# Editing an antibody Fv against an HPt domain-containing protein

The target is an HPt domain-containing protein from Spirochaetota.

Target sequence, possibly a single domain of the protein: MDANDIFKGMEGIRKEYLINILEQGEKIKTLFLDGNIQNHLPEIRTFAHQISGSGSSYGFEFITEAGRSISSGVKNEEYQDTLKIIQNLLVKIKETVKTL

Starting Fv, with VH and VL each numbered sequentially: VH: EVQLLESGGGLVQPGGSLRLSCAASGFTDDVFYISWVRQAPGKGLEWVSAINVYIGKTYYADSVKGRFTISRDNSKNTLYLQMNSLRAEDTAVYYCARDTLKTLFSLDLWGRGTLVTVSS VL: QSVLTQPPSVSAAPGQKVTISCSGSSSLLEFLEVSWYQQLPGTAPKLLIYDNDERPSGIPDRFSGSKSGTSATLGITGLQTGDEADYYCGTTYGSLPYVVFGGGTKLTVL

Computed backbone of the complex, before any changes:
């Protein structure tokens, strides 16, 4: 049996980081798709702040940059542009995790 | 051979409990989520619960939240669905299914299912 | 009330082509990836298409997927009587890892 305890923890801190951000980001994307952004601004800002502060530390500058762009987009009420930024971020995370 | 195998279904009265098992074997790909999906007789598919195998976090549909609990036994490569306070509307075939890092958010392997019947 | 809407049934003759639609609201599917599942009578569902148009290993190329605007489409060419099944579209919506399924489409091959 090659399934050597598939429930043990992740290999690689960078892969685990990407998976965590992917999961959080997909939830944030849904808040935009539901059109319920105003009731969830604190959650969206917290997400943007966290990835801005952490992306570079894990070697993912694109995550840090996306966090800054999301913060700016929310502040300026550019919600459609921000949704596109979020979608592009999530696509790139999915691509990156496949190569790690 | 890669497999998911459900067991533990049966007949139970309303208010009763059952524990379903999902045994995993032969996996060579990175599994991302393992989910429980149910199908009531003559009805469509309904996602019920899942676990993220990397971080251990569990997730539940609103219809089962507070009544169902997903857990795992790492020594047996087995996932469990503890179903409490069962209702007639919980009657369904219960499937376990997985995705992988390649097929993210798409369930690329399903077990055969196990039938749960909740009636007097 | 479903996020994803499918016709309840479609039919076509052996050897023909059929399409099955899966519709969301005007902006929804633009930002979501769609999967397709086949459920033969009395069996578990089987993944046919993921990421809108990708086939898992072992799925013949007469099954195809596409997404345009607010609609996703499963295409089946060279219909066989063994293709008679229920077909579901699915996507992740809400919190991960929730999968939302369409209501299903029964394909009859006559």
């Amino acid at each position: 049996m090659d399934a050597n305890d598939i429930f043990k923890g992740m290999e690689g801190i960078r892969k685990e980081y990407l998976i965590n951000i992917l999961e959080q980001g997909e939830k944030i994307k849904t808040l935009f798709l539901d059109g319920n952004i105003q009731n969830h601004l604190p959650e969206i800002r917290t997400f943007a702040h966290q990835i801005s502060g952490s992306g570079s530390s894990y070697g993912f500058e694109f995550i840090t940059e996306a966090g800054r762009s999301i913060s700016s987009g929310v502040k300026n009420e550019e919600y459609q542009d921000t949704l596109k930024i979020i979608q592009n971020l999530l696509v790139k995370i999915k691509e990156t995790v496949k190569t790690l | 051979e890669v497999q998911l195998l459900e067991s533990g279904g049966g007949l139970v009265q309303p208010g009763g409990s059952l524990r379903l098992s999902c045994a995993a074997s032969g996996f060579t790909d990175d599994v991302f989520y393992i989910s429980w999906v149910r199908q009531a007789p003559g009805k469509g598919l309904e996602w019920v619960s899942a676990i993220n195998v990397y971080i251990g976090k569990t997730y539940y549909a609103d219809s089962v939240k507070g009544r169902f609990t997903i857990s795992r036994d790492n020594s047996k490569n087995t996932l469990y669905l503890q179903m409490n306070s069962l209702r007639a509307e919980d009657t369904a075939v219960y499937y376990c299914a997985r995705d992988t890092l390649k097929t993210l958010f798409s369930l690329d392997l399903w077990g055969r299912g196990t039938l749960v019947t909740v009636s007097s | 009330q479903s996020v994803l809407t499918q016709p309840p049934s479609v039919s076509a003759a052996p050897g023909q082509k059929v399409t099955i639609s899966c519709s969301g609201s005007s902006s929804l599917l633009e930002f979501l990836e769609v999967s397709w599942y086949q459920q033969l009578p009395g069996t578990a569902p089987k993944l046919l298409i993921y990421d809108n148009d990708e086939r898992p290993s072992g799925i013949p190329d007469r099954f195809s997927g596409s997404k345009s605007g607010t609609s996703a489409t499963l295409g089946i060419t060279g219909l066989q009587t063994g293709d008679e099944a229920d077909y579901y579209c699915g996507t992740t919506y809400g919190s991960l890892p929730y999968v939302v399924f369409g209501g299903g489409t029964k394909l009859t091959v006559l």

Every structure and binding outcome described here comes from computational prediction rather than measurement.

## Arginine in place of VH Tyr33

I need a binder predicted to be at least as good as the starting design. Does arginine in place of VH Tyr33 clear that bar?

No, it is predicted to fall far short. In CDR-H1, the tyrosine hydrogen-bonds to target Glu23. Arginine could in principle form a salt bridge there, but the variant cannot be placed reliably on the target. Perhaps a rigid ring positions a donor better than a long, flexible side chain does. The starting design remains the parent, meaning the best design so far, on which the next edit is made.

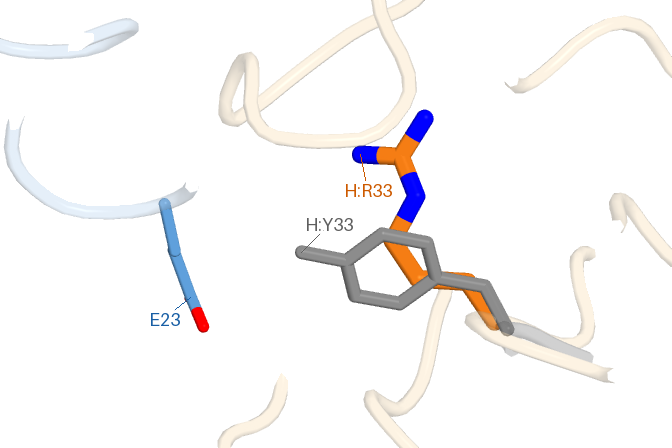
Arginine in place of VH Tyr33, with the old side chain gray, the new one orange and target Glu23 blue. Here and below, any dashes link polar atoms that lie close in one sampled model; only those that persist from model to model count as bonds in the text.

## Glycine in place of VH Leu104

True or false: glycine in place of VH Leu104 weakens predicted binding.

True, predicted binding becomes much weaker. This CDR-H3 leucine rests against target Lys94, whose hydrocarbon stem offers a nonpolar surface. The variant's binding geometry is uncertain, but removing the side chain probably sacrifices that contact and loosens the loop. Leucine stays.

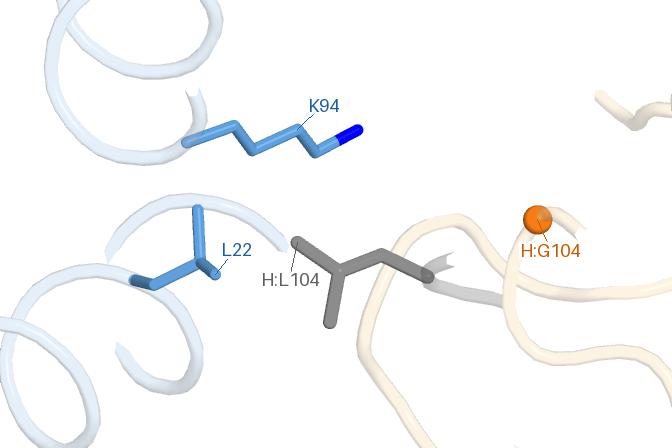
Glycine in place of VH Leu104, with target Leu22 and Lys94.

## Histidine in place of VL Gly94

Can you tell me how predicted binding shifts, if at all, with histidine in place of VL Gly94?

It is predicted to shift sharply downward. The backbone of this CDR-L3 glycine hydrogen-bonds to target Thr30, whereas no dependable arrangement emerges with histidine. A side chain may crowd that close approach or disfavor a backbone shape that glycine adopts easily. The edit is dropped.

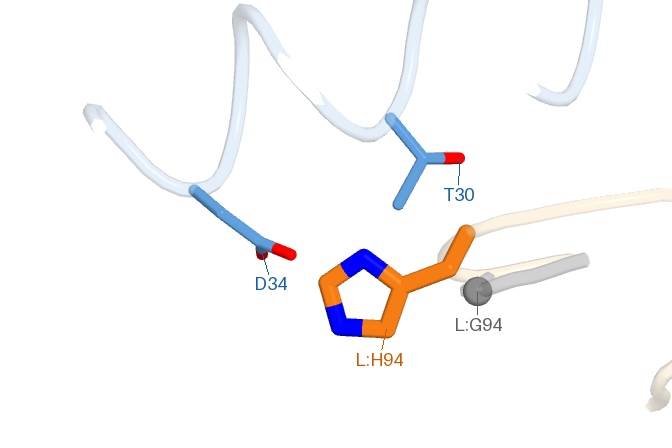
Histidine in place of VL Gly94, overlaid on the parent's pose, with target Thr30 and Asp34.

## Serine in place of VH Lys102

Does the variant with serine in place of VH Lys102 at least match the parent's predicted binding?

No, it is predicted to fall short. The lysine, in CDR-H3, only grazes target Lys98, and the serine variant's position on the target is unresolved. So faint a contact does not explain the loss. The parent keeps its lysine.

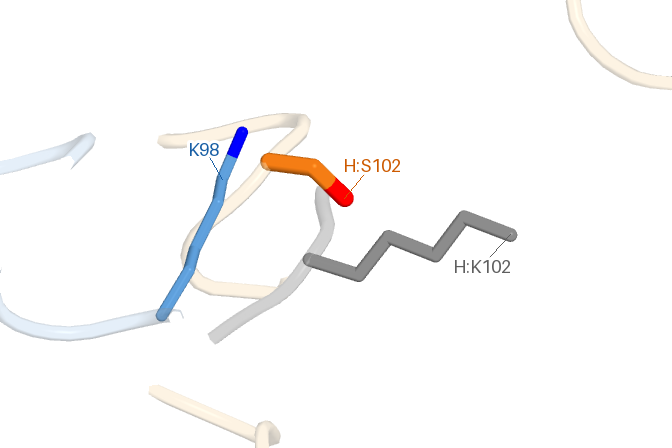
Serine in place of VH Lys102, with target Lys98.

## Arginine in place of VL Gly94

True or false: arginine in place of VL Gly94 makes the Fv a weaker binder in the predictions.

True, it is modelled as far weaker. Glycine's backbone hydrogen bond to target Thr30 is again at stake, and the new complex is too uncertain to show whether it survives. Any attraction to target Asp34 seems insufficient to offset the cost of adding a side chain here. Glycine is retained.

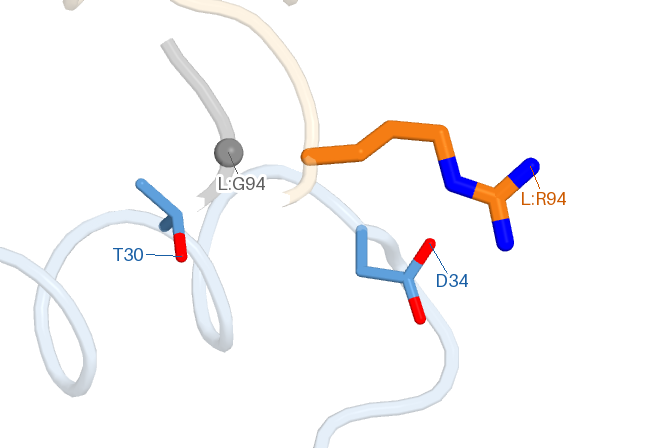
Arginine in place of VL Gly94, with target Thr30 and Asp34.

## Serine in place of VL Tyr93

How does computed binding shift, if at all, with serine in place of VL Tyr93?

Computed binding drops steeply. This CDR-L3 tyrosine lies against target Leu33 and hydrogen-bonds to target Asp34. Serine's contacts cannot be established. It keeps a hydroxyl, but it has no ring to cover the leucine and is probably too short to reach the aspartate. Tyrosine stays.

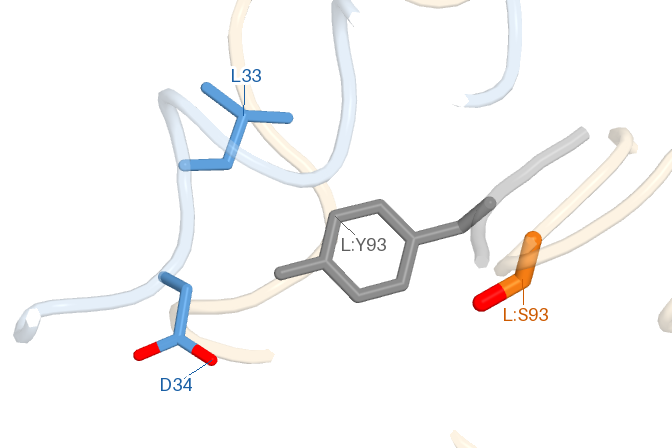
Serine in place of VL Tyr93, with target Leu33 and Asp34.

## Serine in place of VL Gly94

I need predicted binding at least as good as the parent's. Does serine in place of VL Gly94 deliver it?

No, the prediction misses by a wide margin. Where glycine makes its backbone hydrogen bond to target Thr30, serine yields no trustworthy complex. Since a small, neutral residue fares badly alongside histidine and arginine, large size or charge cannot be the whole story. The position likely needs glycine's backbone freedom or its lack of a side chain. The parent is unchanged.

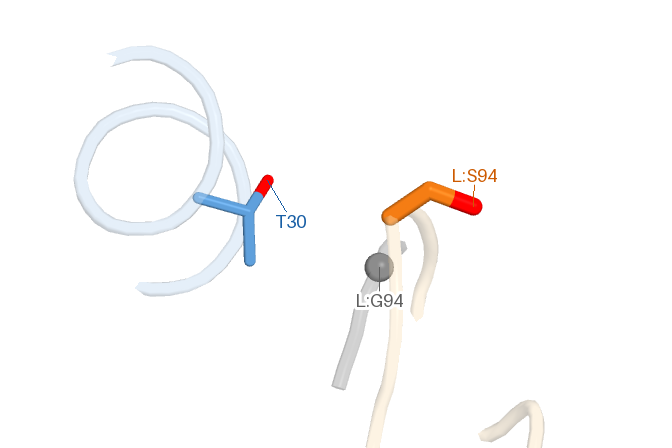
Serine in place of VL Gly94, with target Thr30.

## Aspartate in place of VL Leu32

True or false: aspartate in place of VL Leu32 lowers the expected affinity.

True, the expected affinity is much lower. This CDR-L1 leucine makes a hydrophobic contact with target Leu33. How the variant would sit is unclear, but a carboxylate is costly to strip of water and gains little from a nonpolar neighbor, which plausibly accounts for the loss. The edit is set aside.

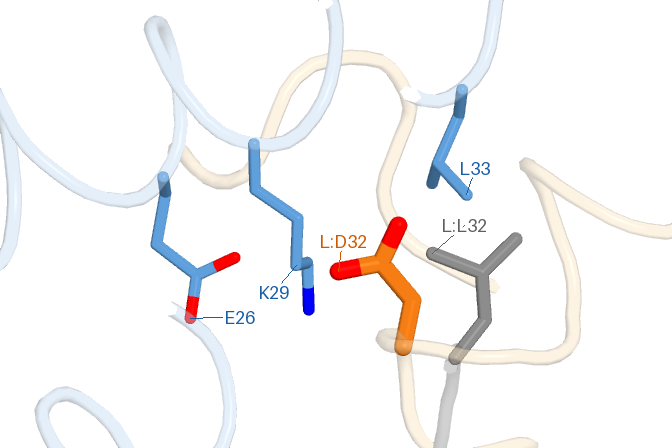
Aspartate in place of VL Leu32, overlaid on the parent's pose, with target Glu26, Lys29 and Leu33.

## Lysine in place of VL Leu96

Could you tell me which way modelled binding moves, if at all, with lysine in place of VL Leu96?

Modelled binding moves far downward. The leucine, in CDR-L3, sits against target Glu23 and Glu26. A positive charge looks well suited to those neighbors, yet the variant finds no convincing placement. The position may depend more on a compact, nonpolar shape than on charge pairing. Lysine is not carried forward.

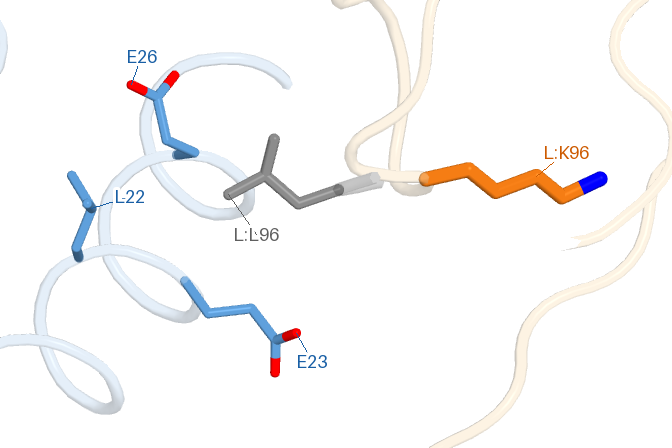
Lysine in place of VL Leu96, with target Leu22, Glu23 and Glu26.

## Tryptophan in place of VH Phe105

With the parent's predicted binding as the bar, does tryptophan in place of VH Phe105 clear it?

No, predicted binding falls far below it. This CDR-H3 phenylalanine nestles against target Leu22, Glu26 and Lys94. Tryptophan is also aromatic, but its larger ring system may not fit among them, although the variant's structure is too doubtful to confirm a clash. Phenylalanine stays.

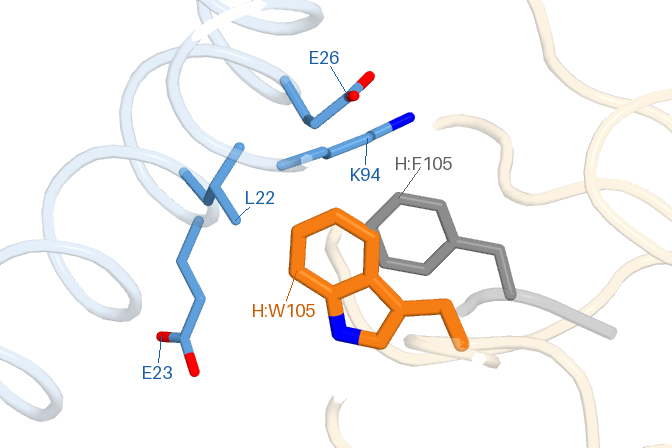
Tryptophan in place of VH Phe105, with target Leu22, Glu23, Glu26 and Lys94.

## Proline in place of VL Leu96

True or false: proline in place of VL Leu96 weakens predicted binding.

False, the Fv is predicted to bind more strongly. Proline lies against target Glu23 and Glu26 just as leucine does, so the contact partners alone do not explain the gain. Unlike lysine, it is compact and uncharged, and its ring may steady CDR-L3 in a useful shape. This variant becomes the parent.

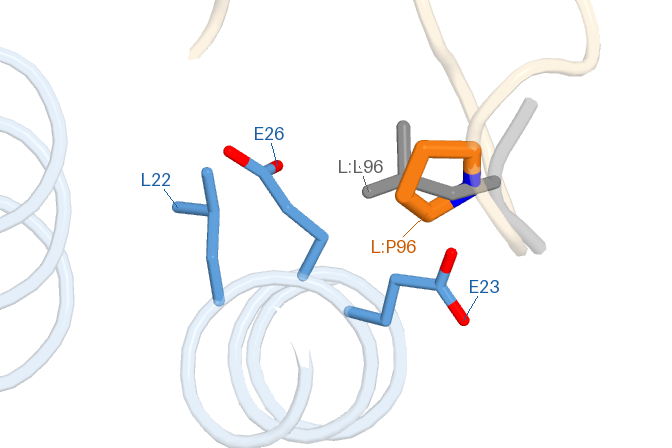
Proline in place of VL Leu96, with target Leu22, Glu23 and Glu26.

## Threonine in place of VL Glu33

What shift in predicted binding, if any, comes with threonine in place of VL Glu33?

A large downward shift is predicted. In the parent, this CDR-L1 glutamate hydrogen-bonds to target Gln87 while lying near the like charge of target Glu26. Threonine removes that possible repulsion, but loses the hydrogen bond and merely brushes target Lys94. Elsewhere, VH Tyr54 gains a contact with target Glu11.

Glutamate's reach and charge probably outweigh the repulsion, a reading supported by its salt bridge to target Lys94 in the starting design. Glutamate is kept.

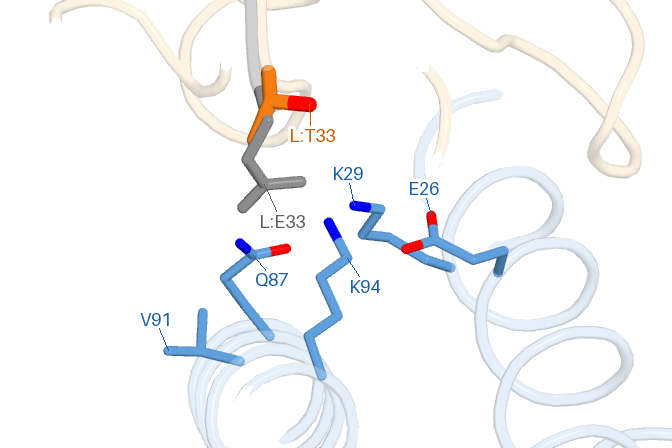
Threonine in place of VL Glu33, with target Glu26, Lys29, Gln87, Val91 and Lys94.

## Leucine in place of VH Ile55

I need a binder predicted to be at least as good as the parent. Does leucine in place of VH Ile55 qualify?

Yes, and it is predicted to surpass the parent. In CDR-H2, isoleucine touches target Glu16, whereas leucine touches target Asn20. The Fv also shifts on the target: VL Pro96 loses its contacts with target Glu23 and Glu26, and VL Pro97 comes against that same Glu26.

Moving the side chain's branch one carbon outward preserves its size and hydrophobicity, and may let the Fv settle more comfortably. The gain could therefore reflect the wider rearrangement as much as the local contact. This variant, still carrying VL Pro96, becomes the parent.

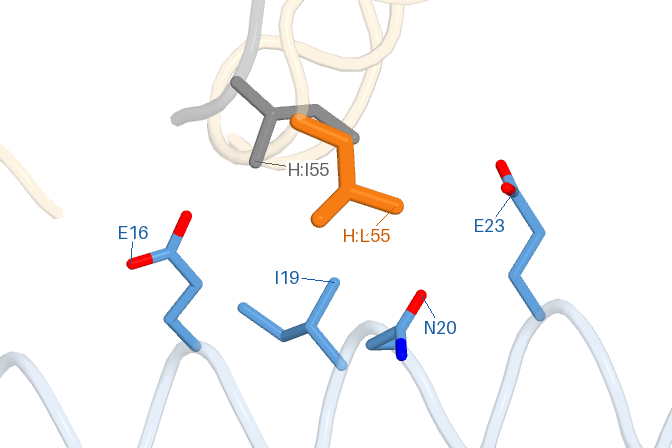
Leucine in place of VH Ile55, with target Glu16, Ile19, Asn20 and Glu23.

## Methionine in place of VL Tyr93

True or false: methionine in place of VL Tyr93 makes computed binding weaker.

True, computed binding is far weaker. The parent's tyrosine rests on target Thr30 and Leu33 and hydrogen-bonds to target Asp34, while the variant gives no reliable picture of the interface. Methionine offers nonpolar bulk without a hydroxyl, and serine offers the reverse. Their results suggest that the site favors tyrosine's combination of ring and hydroxyl. The edit is dropped.

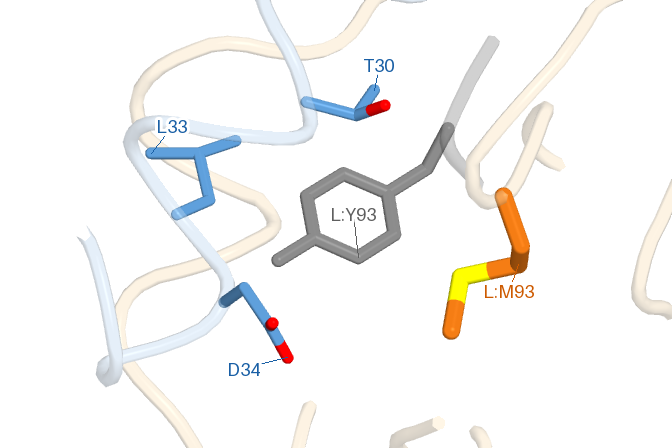
Methionine in place of VL Tyr93, with target Thr30, Leu33 and Asp34.

## Isoleucine in place of VH Phe105

Can you tell me how expected binding shifts, if at all, with isoleucine in place of VH Phe105?

It is expected to shift strongly downward. In the current parent, phenylalanine presses against target Leu22 and Glu26. Isoleucine's placement is uncertain, but its shorter, branched side chain probably cannot cover the same surface. With tryptophan also faring badly, shape appears to matter beyond hydrophobicity. The parent stands.

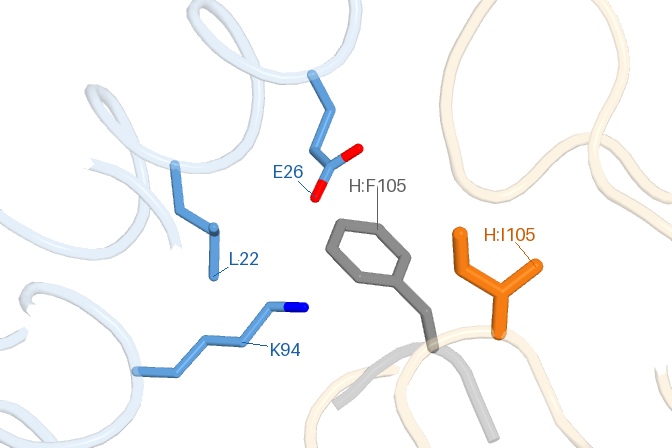
Isoleucine in place of VH Phe105, with target Leu22, Glu26 and Lys94.

## The resulting design

The best design overall carries proline in place of VL Leu96 and leucine in place of VH Ile55. It is predicted to bind far better than the starting Fv, with moderate confidence in its modelled interface.

Final sequence: VH: EVQLLESGGGLVQPGGSLRLSCAASGFTDDVFYISWVRQAPGKGLEWVSAINVYLGKTYYADSVKGRFTISRDNSKNTLYLQMNSLRAEDTAVYYCARDTLKTLFSLDLWGRGTLVTVSS VL: QSVLTQPPSVSAAPGQKVTISCSGSSSLLEFLEVSWYQQLPGTAPKLLIYDNDERPSGIPDRFSGSKSGTSATLGITGLQTGDEADYYCGTTYGSPPYVVFGGGTKLTVL

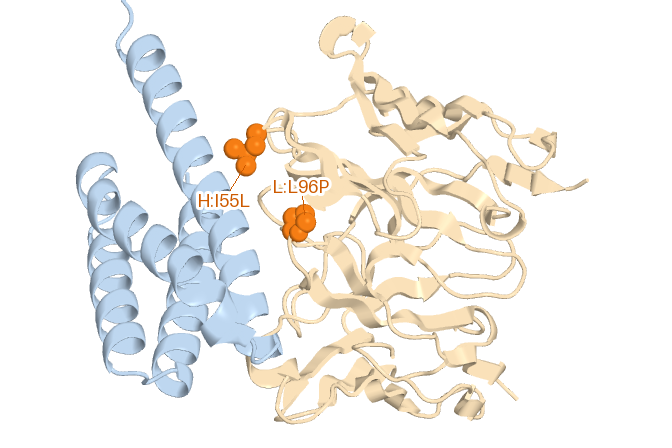
The whole final complex, with the target pale blue, the binder pale orange, and the edited side chains VH Leu55 and VL Pro96 as orange spheres.

## What this target wants from a binder

The predictions favor closely fitted nonpolar side chains along the target's helices. VH Phe32, Tyr54 and Leu101 cover target Ile19, while VH Leu104 and Phe105 meet target Leu22. VL Leu28, Phe31, Leu32 and Tyr93 gather around target Leu33. Edits support keeping leucine at VH 104 and VL 32, phenylalanine at VH 105 and tyrosine at VL 93; the other roles rest on modelled contacts alone.

They also favor polar groups with suitable reach. VH Tyr33, Asn52 and Tyr59 hydrogen-bond to target Glu23, VL Tyr93 to target Asp34, and the backbone of VL Gly94 to target Thr30. Acidic residues meet the target's lysines: VL Glu33 pairs with target Lys94 while hydrogen-bonding to target Gln87, and VL Asp51 pairs with target Lys98.

The predicted gains come from reshaping nonpolar residues, with proline at VL 96 and leucine at VH 55. The predictions argue against adding a side chain at VL 94, resizing VH Phe105, putting an acid at VL 32, or trimming VH Lys102, VH Leu104, VL Glu33 or VL Tyr93. They also discourage adding positive charge simply because a target acid is close, as with arginine at VH 33 or lysine at VL 96.